Mutating an antibody Fv against a TetR/AcrR family transcriptional regulator

The starting design was an antibody Fv modelled against a TetR/AcrR family transcriptional regulator from the Terrabacteria group. Every structure and binding outcome here was computed, not measured. Residues are numbered sequentially along each chain, not by an antibody scheme.

Target: MVQTRRKCHIMGNKERNSYVRNAITDALLEMLKTRDLSAITIGEITEKAQVSRNSFYRNFASKEDIIRQRILTYLNEWRNRMKSEKSADQKHIYFILFDIAEQHKDFFLLLRDTNLLYLLQDEFFKNFGPTDEDNEIAAYSKAFFTYSTYGFLETWIRRGMSRTAKEMKKMLDQGASDKDL

Starting design: VH: EVQLQESGPSLVKPSQTLSLTCSVTGDFIGFLFWSWIRKFPGNKLEYMGYIPLYLPNHYHPSLKSRISITRDTSKNQHYLQLSSVTTEDTATYYCANGNFEYWGEGTLVTVSA VL: DIVLTQSPATLSVTPGDSVSLSCRASQSVGRRLHWYQQKSHESPRLLIKYASKLESGIPSRFSGSGSGTDFTLSINSVETEDFGMYFCQQDKTNDTTFGGGTKLEIK

Here is the predicted structure of the unmutated complex.
């Protein structure tokens, strides 16, 4: 009978992959502080992260995919908080987005400084934009929502995110009031 | 979780205007557009119209002269008005999001002299 | 308006039976045909969108097929909780319409 006084935690495949994904992501984000993505090779990323090339491709389709996955994490947080935060104010969803972005300000400014905001745009529209499956009214409604929201988000990022999330929401309240109807 | 609740009078006289409120709580991605649907006695469902965010309303042509849908985004409510009602407007009225993924509980409105 | 005709109007079955419900459109709606369930004293519930795409949380015994004008909702091994009304709906045009419904009832 093996003694079990000490808890033995053996990493499962999902935990091991999460560790590998975090190591790869941290390595790339650190390298981006001084280098353009186009100049960084997968080999350099895997060497810095101390993982194999096979481990890289098991987790990511490309080096851009590292950034896309981090963006997707934040967009999923937005979606989850929209579901859990009850509010009578329809505009609260904008505050949640700006709040999440503010909490990760260094990441978004890094994307601006390295010309990678197009990845943010791509993921934003993939997740919330109109699709060919939408009926006509849904398509235009989603387009209006996603383009206006993303426009505010990107403009804020490009201007250095100097306003707080609360101030950004306040700006939208004044600009998107009942007179828009 | 998204919750929708209709409210308003259960009895309306012919020729009057039927006015209903839909109150929404929860997940707001579905707030891009809102619909009103009614179910007649005999289980016939009729789409009435919708109000999208920042776009013109769309109304079923058969109701176009009598229907108005409006909203108050600060209260997360939208409103149905149907004018010049007749006994043929007796139905259960539902609010829903525009993809009909989320429905209110429905409210029966009887139009009777 | 695009008219959706559902048949049969009523379908009486024993739990465990497999059934098919029909919806025919007066003109092509492509795959823009959706199916809803409404049980007694409940609101309609989306089951299937785009003719065949099962909604999250809907049991796998439900399936949909068809395109154009002829559509089918299938229930493999009906359970007692499945009795109620079933409606098809099209949104090919902005003038969305619903079918007349099929009542699924216990035999």
């Amino acid at each position: 009978m093996v003694q079990t006084r000490r808890k033995c935690h053996i990493m499962g495949n999902k935990e091991r992959n999460s560790y590998v994904r975090n190591a790869i992501t941290d390595a790339l984000l650190e390298m981006l502080k001084t280098r353009d993505l186009s100049a960084i090779t997968i080999g350099e990323i895997t060497e810095k992260a101390q993982v194999s090339r096979n481990s890289f491709y098991r987790n990511f389709a490309s080096k851009e995919d590292i950034i896309r996955q981090r963006i997707l994490t934040y967009l999923n947080e937005w979606r989850n908080r929209m579901k859990s935060e009850k509010s009578a104010d329809q505009k609260h969803i904008y505050f949640i987005l700006f709040d999440i972005a503010e909490q990760h300000k260094d990441f978004f400014l890094l994307l601006r400084d390295t010309n990678l905001l197009y990845l943010l745009q791509d993921e934003f529209f993939k997740n919330f934009g109109p699709t060919d499956e939408d009926n006509e009214i849904a398509a235009y409604s989603k387009a209006f929502f996603t383009y206006s929201t993303y426009g505010f988000l990107e403009t804020w990022i490009r201007r250095g995110m100097s306003r707080t999330a609360k101030e950004m929401k306040k700006m939208l309240d004044q600009g998107a009031s009942d007179k828009d109807l | 979780e998204v919750q929708l609740q209709e409210s308003g009078p259960s009895l309306v006289k012919p020729s009057q205007t039927l006015s209903l409120t839909c109150s929404v709580t929860g997940d707001f991605i579905g707030f891009l557009f809102w619909s009103w649907i009614r179910k007649f006695p005999g289980n016939k469902l009729e789409y009435m119209g919708y109000i999208p965010l920042y776009l013109p309303n769309h109304y079923h042509p058969s109701l176009k002269s009598r229907i108005s849908i409006t909203r108050d985004t600060s209260k997360n409510q939208h409103y149905l008005q149907l004018s010049s009602v007749t006994t043929e407007d007796t139905a259960t009225y539902y609010c829903a999001n525009g993809n009909f993924e989320y429905w209110g509980e429905g409210t029966l409105v009887t139009v009777s002299a | 308006d695009i008219v959706l005709t559902q048949s049969p109007a009523t379908l009486s079955v024993t739990p465990g039976d497999s059934v098919s419900l029909s919806c025919r459109a007066s003109q092509s709606v492509g795959r823009r045909l959706h199916w809803y369930q409404q049980k007694s004293h409940e609101s309609p519930r989306l089951l299937i969108k785009y003719a065949s795409k099962l909604e999250s949380g809907i049991p796998s015994r439900f399936s949909g097929s068809g395109s154009g004008t002829d559509f089918t909702l299938s229930i493999n091994s009906v359970e007692t909780e499945d009795f109620g009304m079933y409606f098809c709906q099209q949104d090919k045009t902005n003038d969305t319409t619903f079918g007349g419904g099929t009542k699924l009832e216990i035999k």

Heavy-chain CDR-H1 and CDR-H2 lay mainly against target helices, meeting Ile93 and the stretch from Ile137 to Phe145, while the heavy-chain framework reached target Ala88 and Gln90. The light chain faced the polar target segment from Glu133 to Glu136. This design served as the first lead.

1. The candidate combined heavy-chain p.Phe28Thr/p.Phe33Leu with light-chain p.Tyr50Ser. In CDR-H1, Phe28 had packed against target Ile93 and Phe33 against Ala138 and Ser141; Tyr50, in CDR-L2, had rested on target Glu133. The ranking was essentially unchanged, and the lead stayed. Thr28 only grazed the target and Ser50 had no stable contact, but Leu33 met target Ile137 and Ala138, and heavy-chain Ile29 reached target Trp78 and Arg79. Gains and losses may have cancelled.

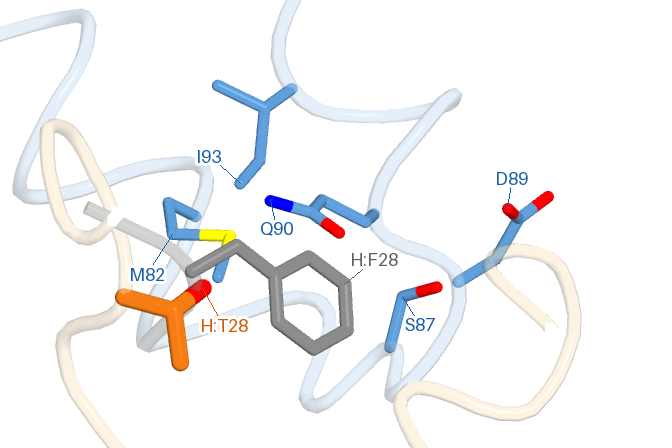
Heavy-chain p.Phe28Thr near target Met82, Gln90 and Ile93, with the old side chain gray, the new one orange and target residues blue. Each close-up shows one of several predicted models, with close polar atoms joined by dashes; some don't hold up in repeat predictions, and the text doesn't count them.

2. Heavy-chain p.Leu32Ser replaced a CDR-H1 leucine that lay against target Ser141, Lys142 and Phe145. Predicted affinity fell, and the mutation was dropped. No reliable pose emerged, but a small polar serine probably could not cover the nonpolar helix surface as leucine had.

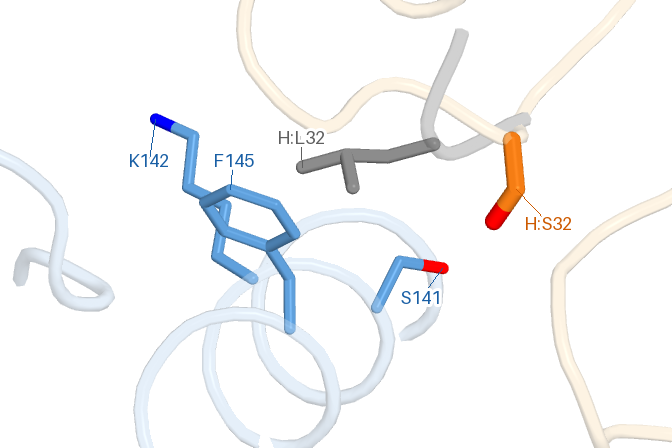
Heavy-chain p.Leu32Ser beside target Ser141, Lys142 and Phe145.

3. Light-chain p.Asn94Leu changed a CDR-L3 residue that hydrogen-bonded to target Glu136 and touched Ile137. The candidate came out level with the current lead and was not kept. Leu94 packed against both residues, perhaps compensating for the hydrogen bond it could not make. Light-chain Asp91 also lost its hydrogen bond to target Asn135, while light-chain Arg32 gained one to the target Asp134 backbone.

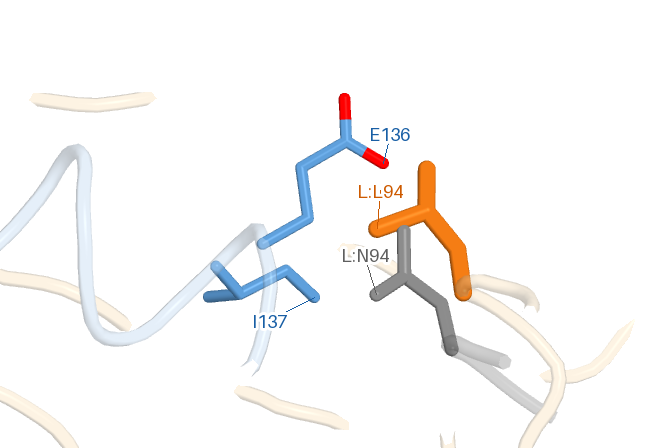
Light-chain p.Asn94Leu beside target Glu136 and Ile137.

4. Heavy-chain p.Pro52Ala/p.Leu55Phe altered CDR-H2, where Pro52 had touched target Ile137 and Leu55 target Tyr140. Predicted affinity held about steady, so the lead stood. The larger Phe55 spread over target Ile137, Tyr140 and Ser141, whereas Ala52 only brushed Ser141. New hydrogen bonds also formed to target Asp134 and Asn135, and the contacts did not explain the lack of benefit.

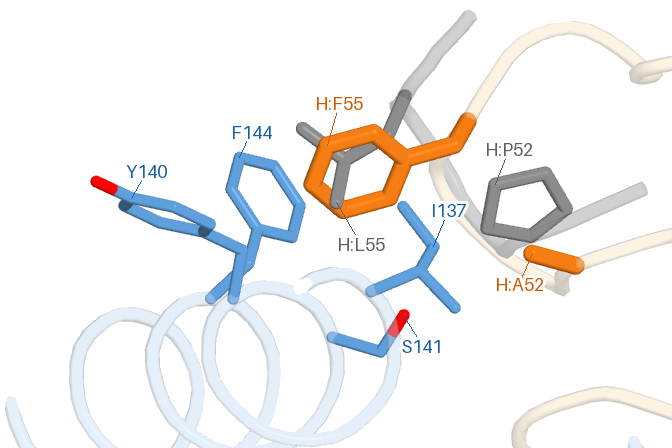
Heavy-chain p.Pro52Ala/p.Leu55Phe near target Ile137, Tyr140, Ser141 and Phe144.

5. Heavy-chain p.Phe28Gly/p.Phe33Gly removed the rings that met target Ile93 and target Ala138 and Ser141, respectively. This candidate ranked worse and was set aside. Its placement was uncertain. Glycine offers no side chain for packing and may have loosened CDR-H1, though neither mutation could be blamed individually.

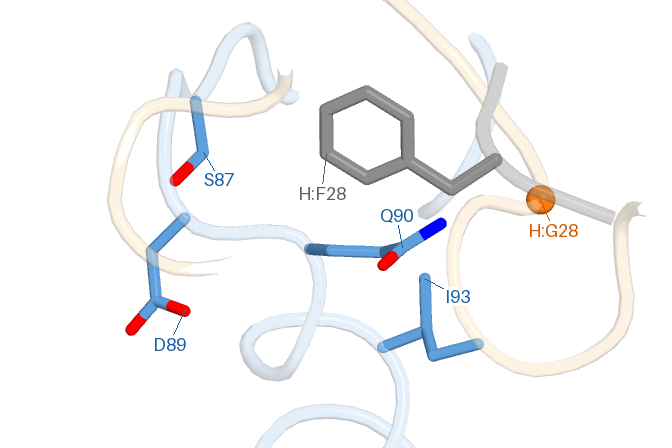
Heavy-chain p.Phe28Gly, laid onto the earlier design's pose, near target Ser87, Asp89, Gln90 and Ile93.

6. Heavy-chain p.Phe28Leu was paired with light-chain p.Asp91Gly. Phe28 had contacted target Ile93, and Asp91, in CDR-L3, had packed against and hydrogen-bonded to target Asn135. The pair came out behind in the prediction and was discarded. Without a dependable pose, the cause stayed open. Candidate 3 had tolerated losing that hydrogen bond, so lost packing or a more flexible CDR-L3 seemed more plausible.

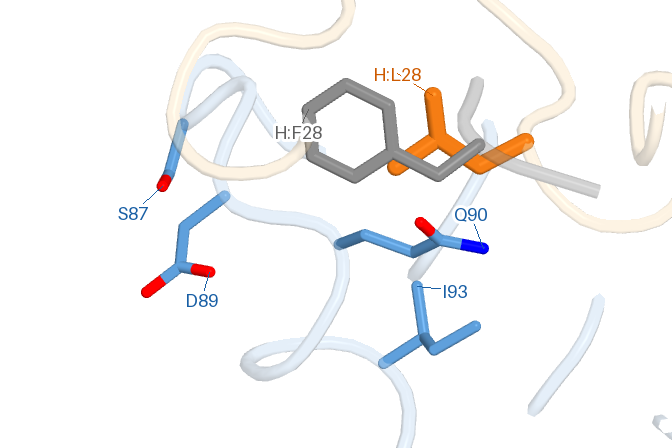
Heavy-chain p.Phe28Leu near target Ser87, Asp89, Gln90 and Ile93.

7. Heavy-chain p.Leu32Phe/p.Phe33Asn came with light-chain p.Asp91Glu. The heavy-chain residues had together covered target Ala138, Ser141, Lys142 and Phe145, and Asp91 had engaged target Asn135. Predicted affinity decreased sharply, leaving the lead unchanged. The complex could not be modelled with confidence. A bulky ring at 32, a polar amide at 33 or a longer acid at 91 could each have disturbed the fit.

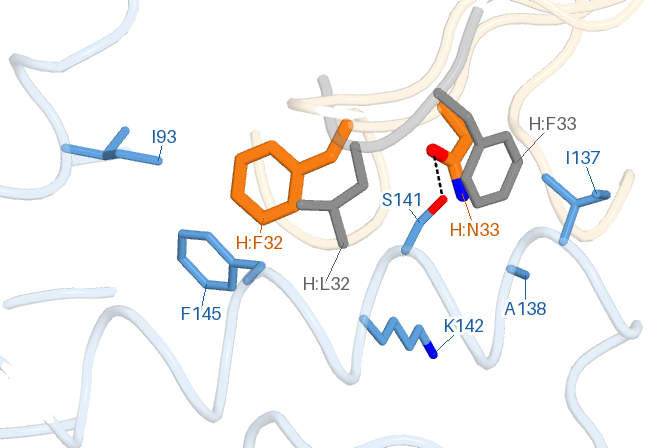
Heavy-chain p.Leu32Phe/p.Phe33Asn near target Ile137, Ala138, Ser141, Lys142 and Phe145.

8. Heavy-chain p.Phe33Val and light-chain p.Tyr50Lys replaced the rings lying against target Ala138 and Ser141 and against target Glu133, respectively. Predicted affinity rose, and the candidate became the current lead. Val33 packed against target Ile137, while Lys50 kept the Glu133 contact and formed a salt bridge to target Asp132 and a hydrogen bond to its backbone. Heavy-chain Ile29 gained target Trp78 and Phe128. A smaller residue at 33 may have let CDR-H1 settle, and lysine suited the acidic loop, but their contributions were not separated.

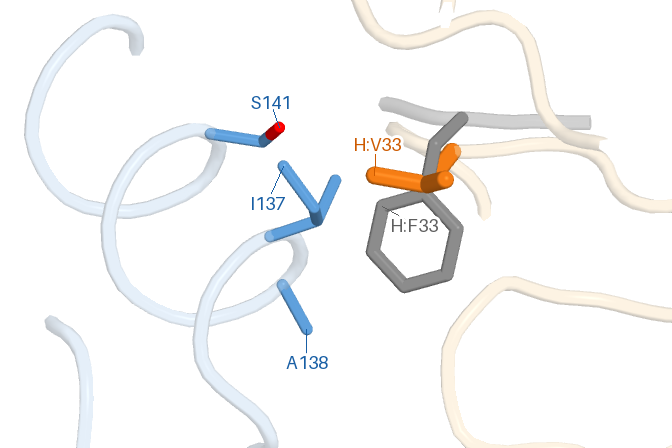
Heavy-chain p.Phe33Val beside target Ile137, Ala138 and Ser141.

9. Heavy-chain p.Phe28Val was joined by the light-chain reversion p.Lys50Tyr. Phe28 had been touching target Ala88 and Ile93, and Lys50 target Asp132 and Glu133. The candidate ranked about even with the current lead, which was retained. Val28 made only marginal contact with target Met82, as did Tyr50 with Asp132. The salt bridge therefore appeared dispensable here, hinting that heavy-chain Val33 had mattered more in candidate 8.

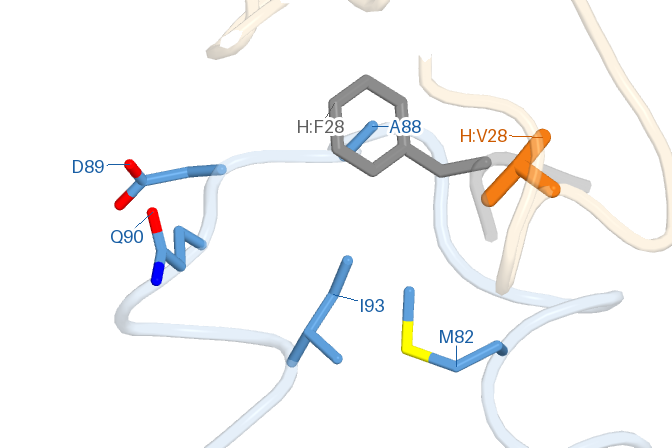
Heavy-chain p.Phe28Val near target Met82, Ala88, Gln90 and Ile93.

10. Heavy-chain p.Leu32Ile accompanied light-chain p.Arg32Asn/p.Lys50Tyr. Leu32 had sat on target Ser141, Lys142 and Phe145; Arg32, in CDR-L1, had hydrogen-bonded to the target backbone from Asp132 to Asp134; and Lys50 had paired with Asp132. The candidate ranked far worse and was rejected. No trustworthy pose was found. Since candidate 9 had tolerated the tyrosine, suspicion fell on isoleucine's branching near the backbone, asparagine's short reach, or the removal of both positive charges together.

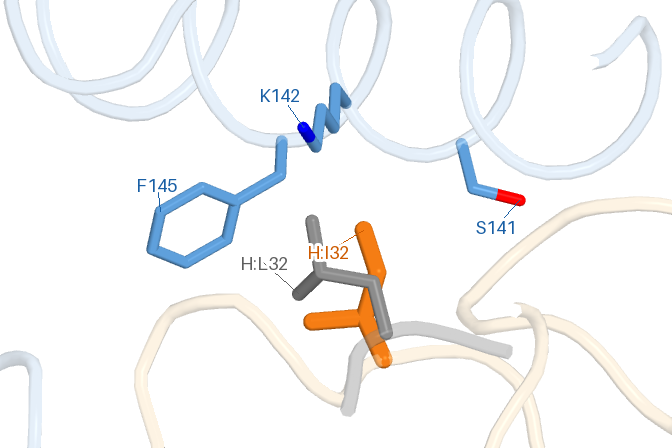
Heavy-chain p.Leu32Ile beside target Ser141, Lys142 and Phe145.

11. Heavy-chain p.Ile29Leu/p.Gly98Ala spanned CDR-H1 and CDR-H3. Ile29 had contacted target Trp78, Met82, Phe128 and Phe145, and the Gly98 backbone had hydrogen-bonded to target Asn135. Predicted affinity increased, and both mutations were carried forward. Leu29 kept Phe128 and Phe145, while neighbouring Phe28 took up Trp78, Met82 and Phe128. Ala98 preserved the hydrogen bond and added packing against target Ala138. Either the hydrophobic rearrangement or the extra methyl group could have helped.

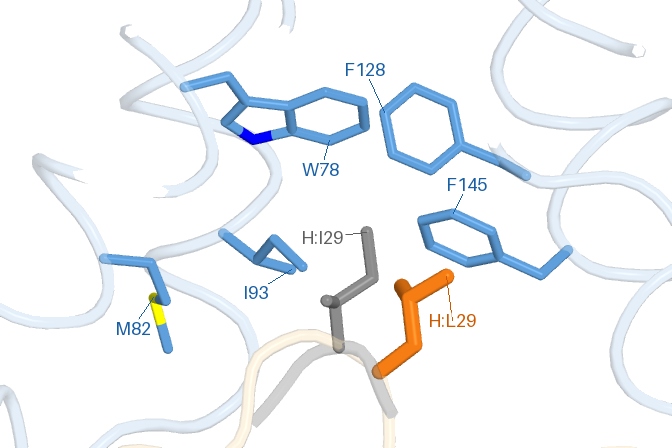
Heavy-chain p.Ile29Leu near target Trp78, Met82, Phe128 and Phe145.

12. Heavy-chain p.Tyr50Arg changed a CDR-H2 residue that rested on target Ile137. It came out ahead in the prediction and became the current lead. Arg50 retained that packing and hydrogen-bonded to target Asn135, probably benefiting from a long nonpolar stem with a polar tip. Heavy-chain His58 also reached target Ile137 and light-chain Asn94 bonded to target Glu136, although heavy-chain Leu55 lost Ile137.

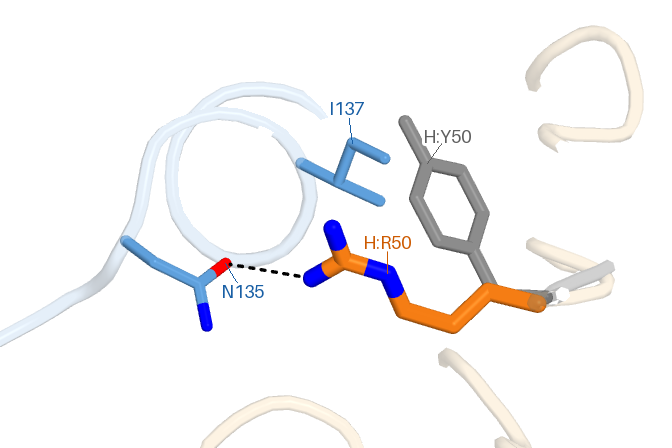
Heavy-chain p.Tyr50Arg beside target Asn135 and Ile137.

13. Heavy-chain p.Leu29Met/p.Pro52Phe was combined with light-chain p.Lys49Arg. Leu29 had packed against target Phe128 and Phe145, Pro52 against target Ile137, and the framework Lys49 had formed a salt bridge with target Glu133. Predicted affinity fell steeply, and the lead stayed. Arg49 kept the salt bridge, but Met29 had no lasting contact and Phe52 met target Ser141 instead of Ile137. Hydrogen bonds from heavy-chain Arg50 to target Asn135 and heavy-chain Tyr54 to target Tyr94 vanished, suggesting that the heavy-chain mutations had unseated the loops.

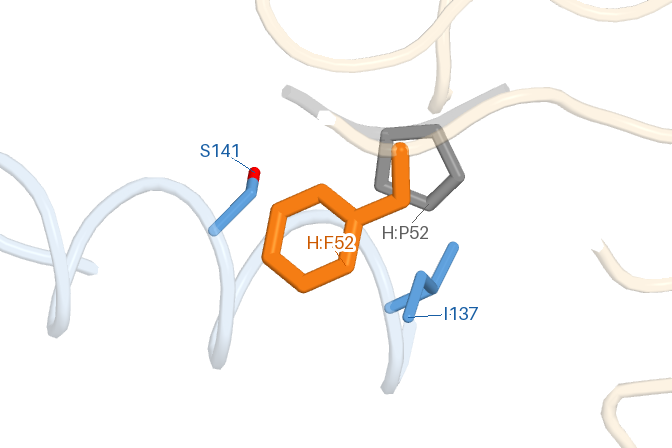
Heavy-chain p.Pro52Phe beside target Ile137 and Ser141.

14. Heavy-chain p.Arg50Tyr/p.Pro52Ala/p.Leu55Phe restored the tyrosine and repeated the mutations of candidate 4. Arg50 had engaged target Asn135 and Ile137, Pro52 Ile137, and Leu55 Tyr140. The candidate ranked better and took over as the current lead. Tyr50 gave up the Asn135 hydrogen bond, but all three new residues packed against Ile137, with Phe55 also covering target Tyr140 and Ser141. Heavy-chain Tyr54 switched its hydrogen bond from target Tyr94 to Gln90. Because the pair at 52 and 55 had been neutral earlier, its value probably depended on the mutations acquired since.

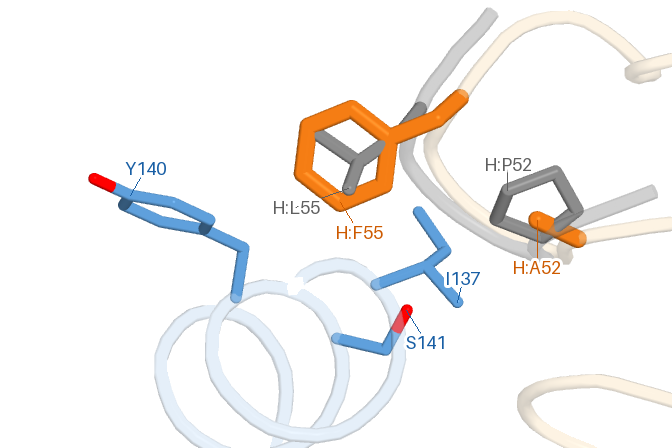
Heavy-chain p.Pro52Ala/p.Leu55Phe beside target Ile137, Tyr140 and Ser141.

15. Heavy-chain p.Gly26Ala was paired with light-chain p.Arg32Lys. Gly26, in CDR-H1, had skimmed target Lys83, while Arg32 had packed against target Asn135 and hydrogen-bonded to the backbone from Asp132 to Asp134. Predicted affinity decreased, and neither mutation was kept. Ala26 still only skimmed Lys83, but Lys32 lost the hydrogen bonds and scarcely reached Asp134. Lysine's charge probably could not replace arginine's broad hydrogen-bonding group, though a cost from Ala26 was not excluded.

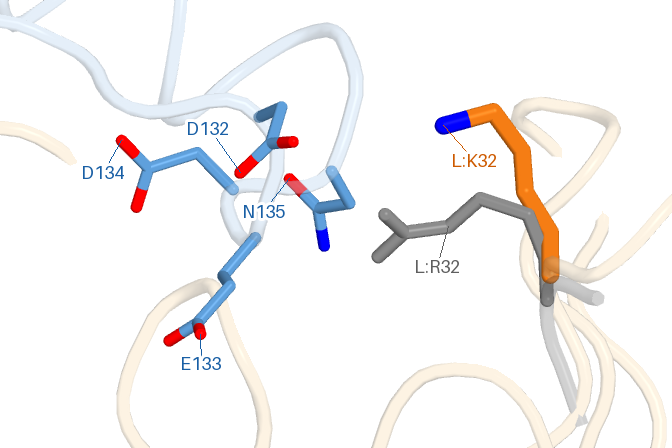
Light-chain p.Arg32Lys beside target Asp132, Glu133, Asp134 and Asn135.

Candidate 14 was the best overall, ranking far better than the start with a confidently predicted interface. It carried heavy-chain p.Ile29Leu/p.Phe33Val/p.Pro52Ala/p.Leu55Phe/p.Gly98Ala and light-chain p.Tyr50Lys.

Final design: VH: EVQLQESGPSLVKPSQTLSLTCSVTGDFLGFLVWSWIRKFPGNKLEYMGYIALYFPNHYHPSLKSRISITRDTSKNQHYLQLSSVTTEDTATYYCANANFEYWGEGTLVTVSA VL: DIVLTQSPATLSVTPGDSVSLSCRASQSVGRRLHWYQQKSHESPRLLIKKASKLESGIPSRFSGSGSGTDFTLSINSVETEDFGMYFCQQDKTNDTTFGGGTKLEIK

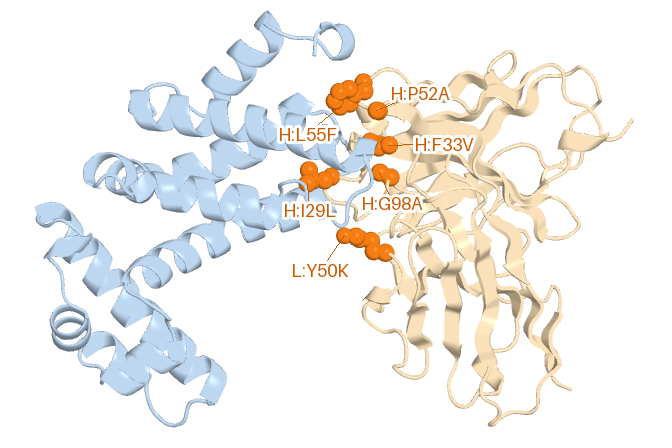
The whole final complex, with the target pale blue, the binder pale orange and side chains that differ from the start as orange spheres.

On the target's helices, the predictions favored closely fitted hydrophobic side chains. Heavy-chain Leu32 covered target Ser141, Lys142 and Phe145, and every candidate replacing it lost ground. Heavy-chain Phe28, Leu29 and Phe31 together covered target Trp78, Met82, Ile93, Phe128 and Phe145, although smaller residues at 28 were tolerated in some earlier combinations. Around target Ile137, the favored heavy-chain arrangement was compact Val33 and Ala52 with aromatic Tyr50 and Phe55; arginine at 50 also helped while Pro52 and Leu55 were present.

At the target loop from Asp132 to Asn135, the predictions favored hydrogen-bond donors and positive charge. Light-chain Arg32 bonded to the backbone, light-chain Lys49, Lys50 and Lys53 surrounded target Glu133, and heavy-chain Ala98 and Asn99 bonded to target Asn135. They disfavored serine at heavy-chain 32 and, with evidence only from combined mutations, glycine or asparagine at heavy-chain 33, methionine at heavy-chain 29, phenylalanine at heavy-chain 52, and replacement of light-chain Arg32 or Asp91.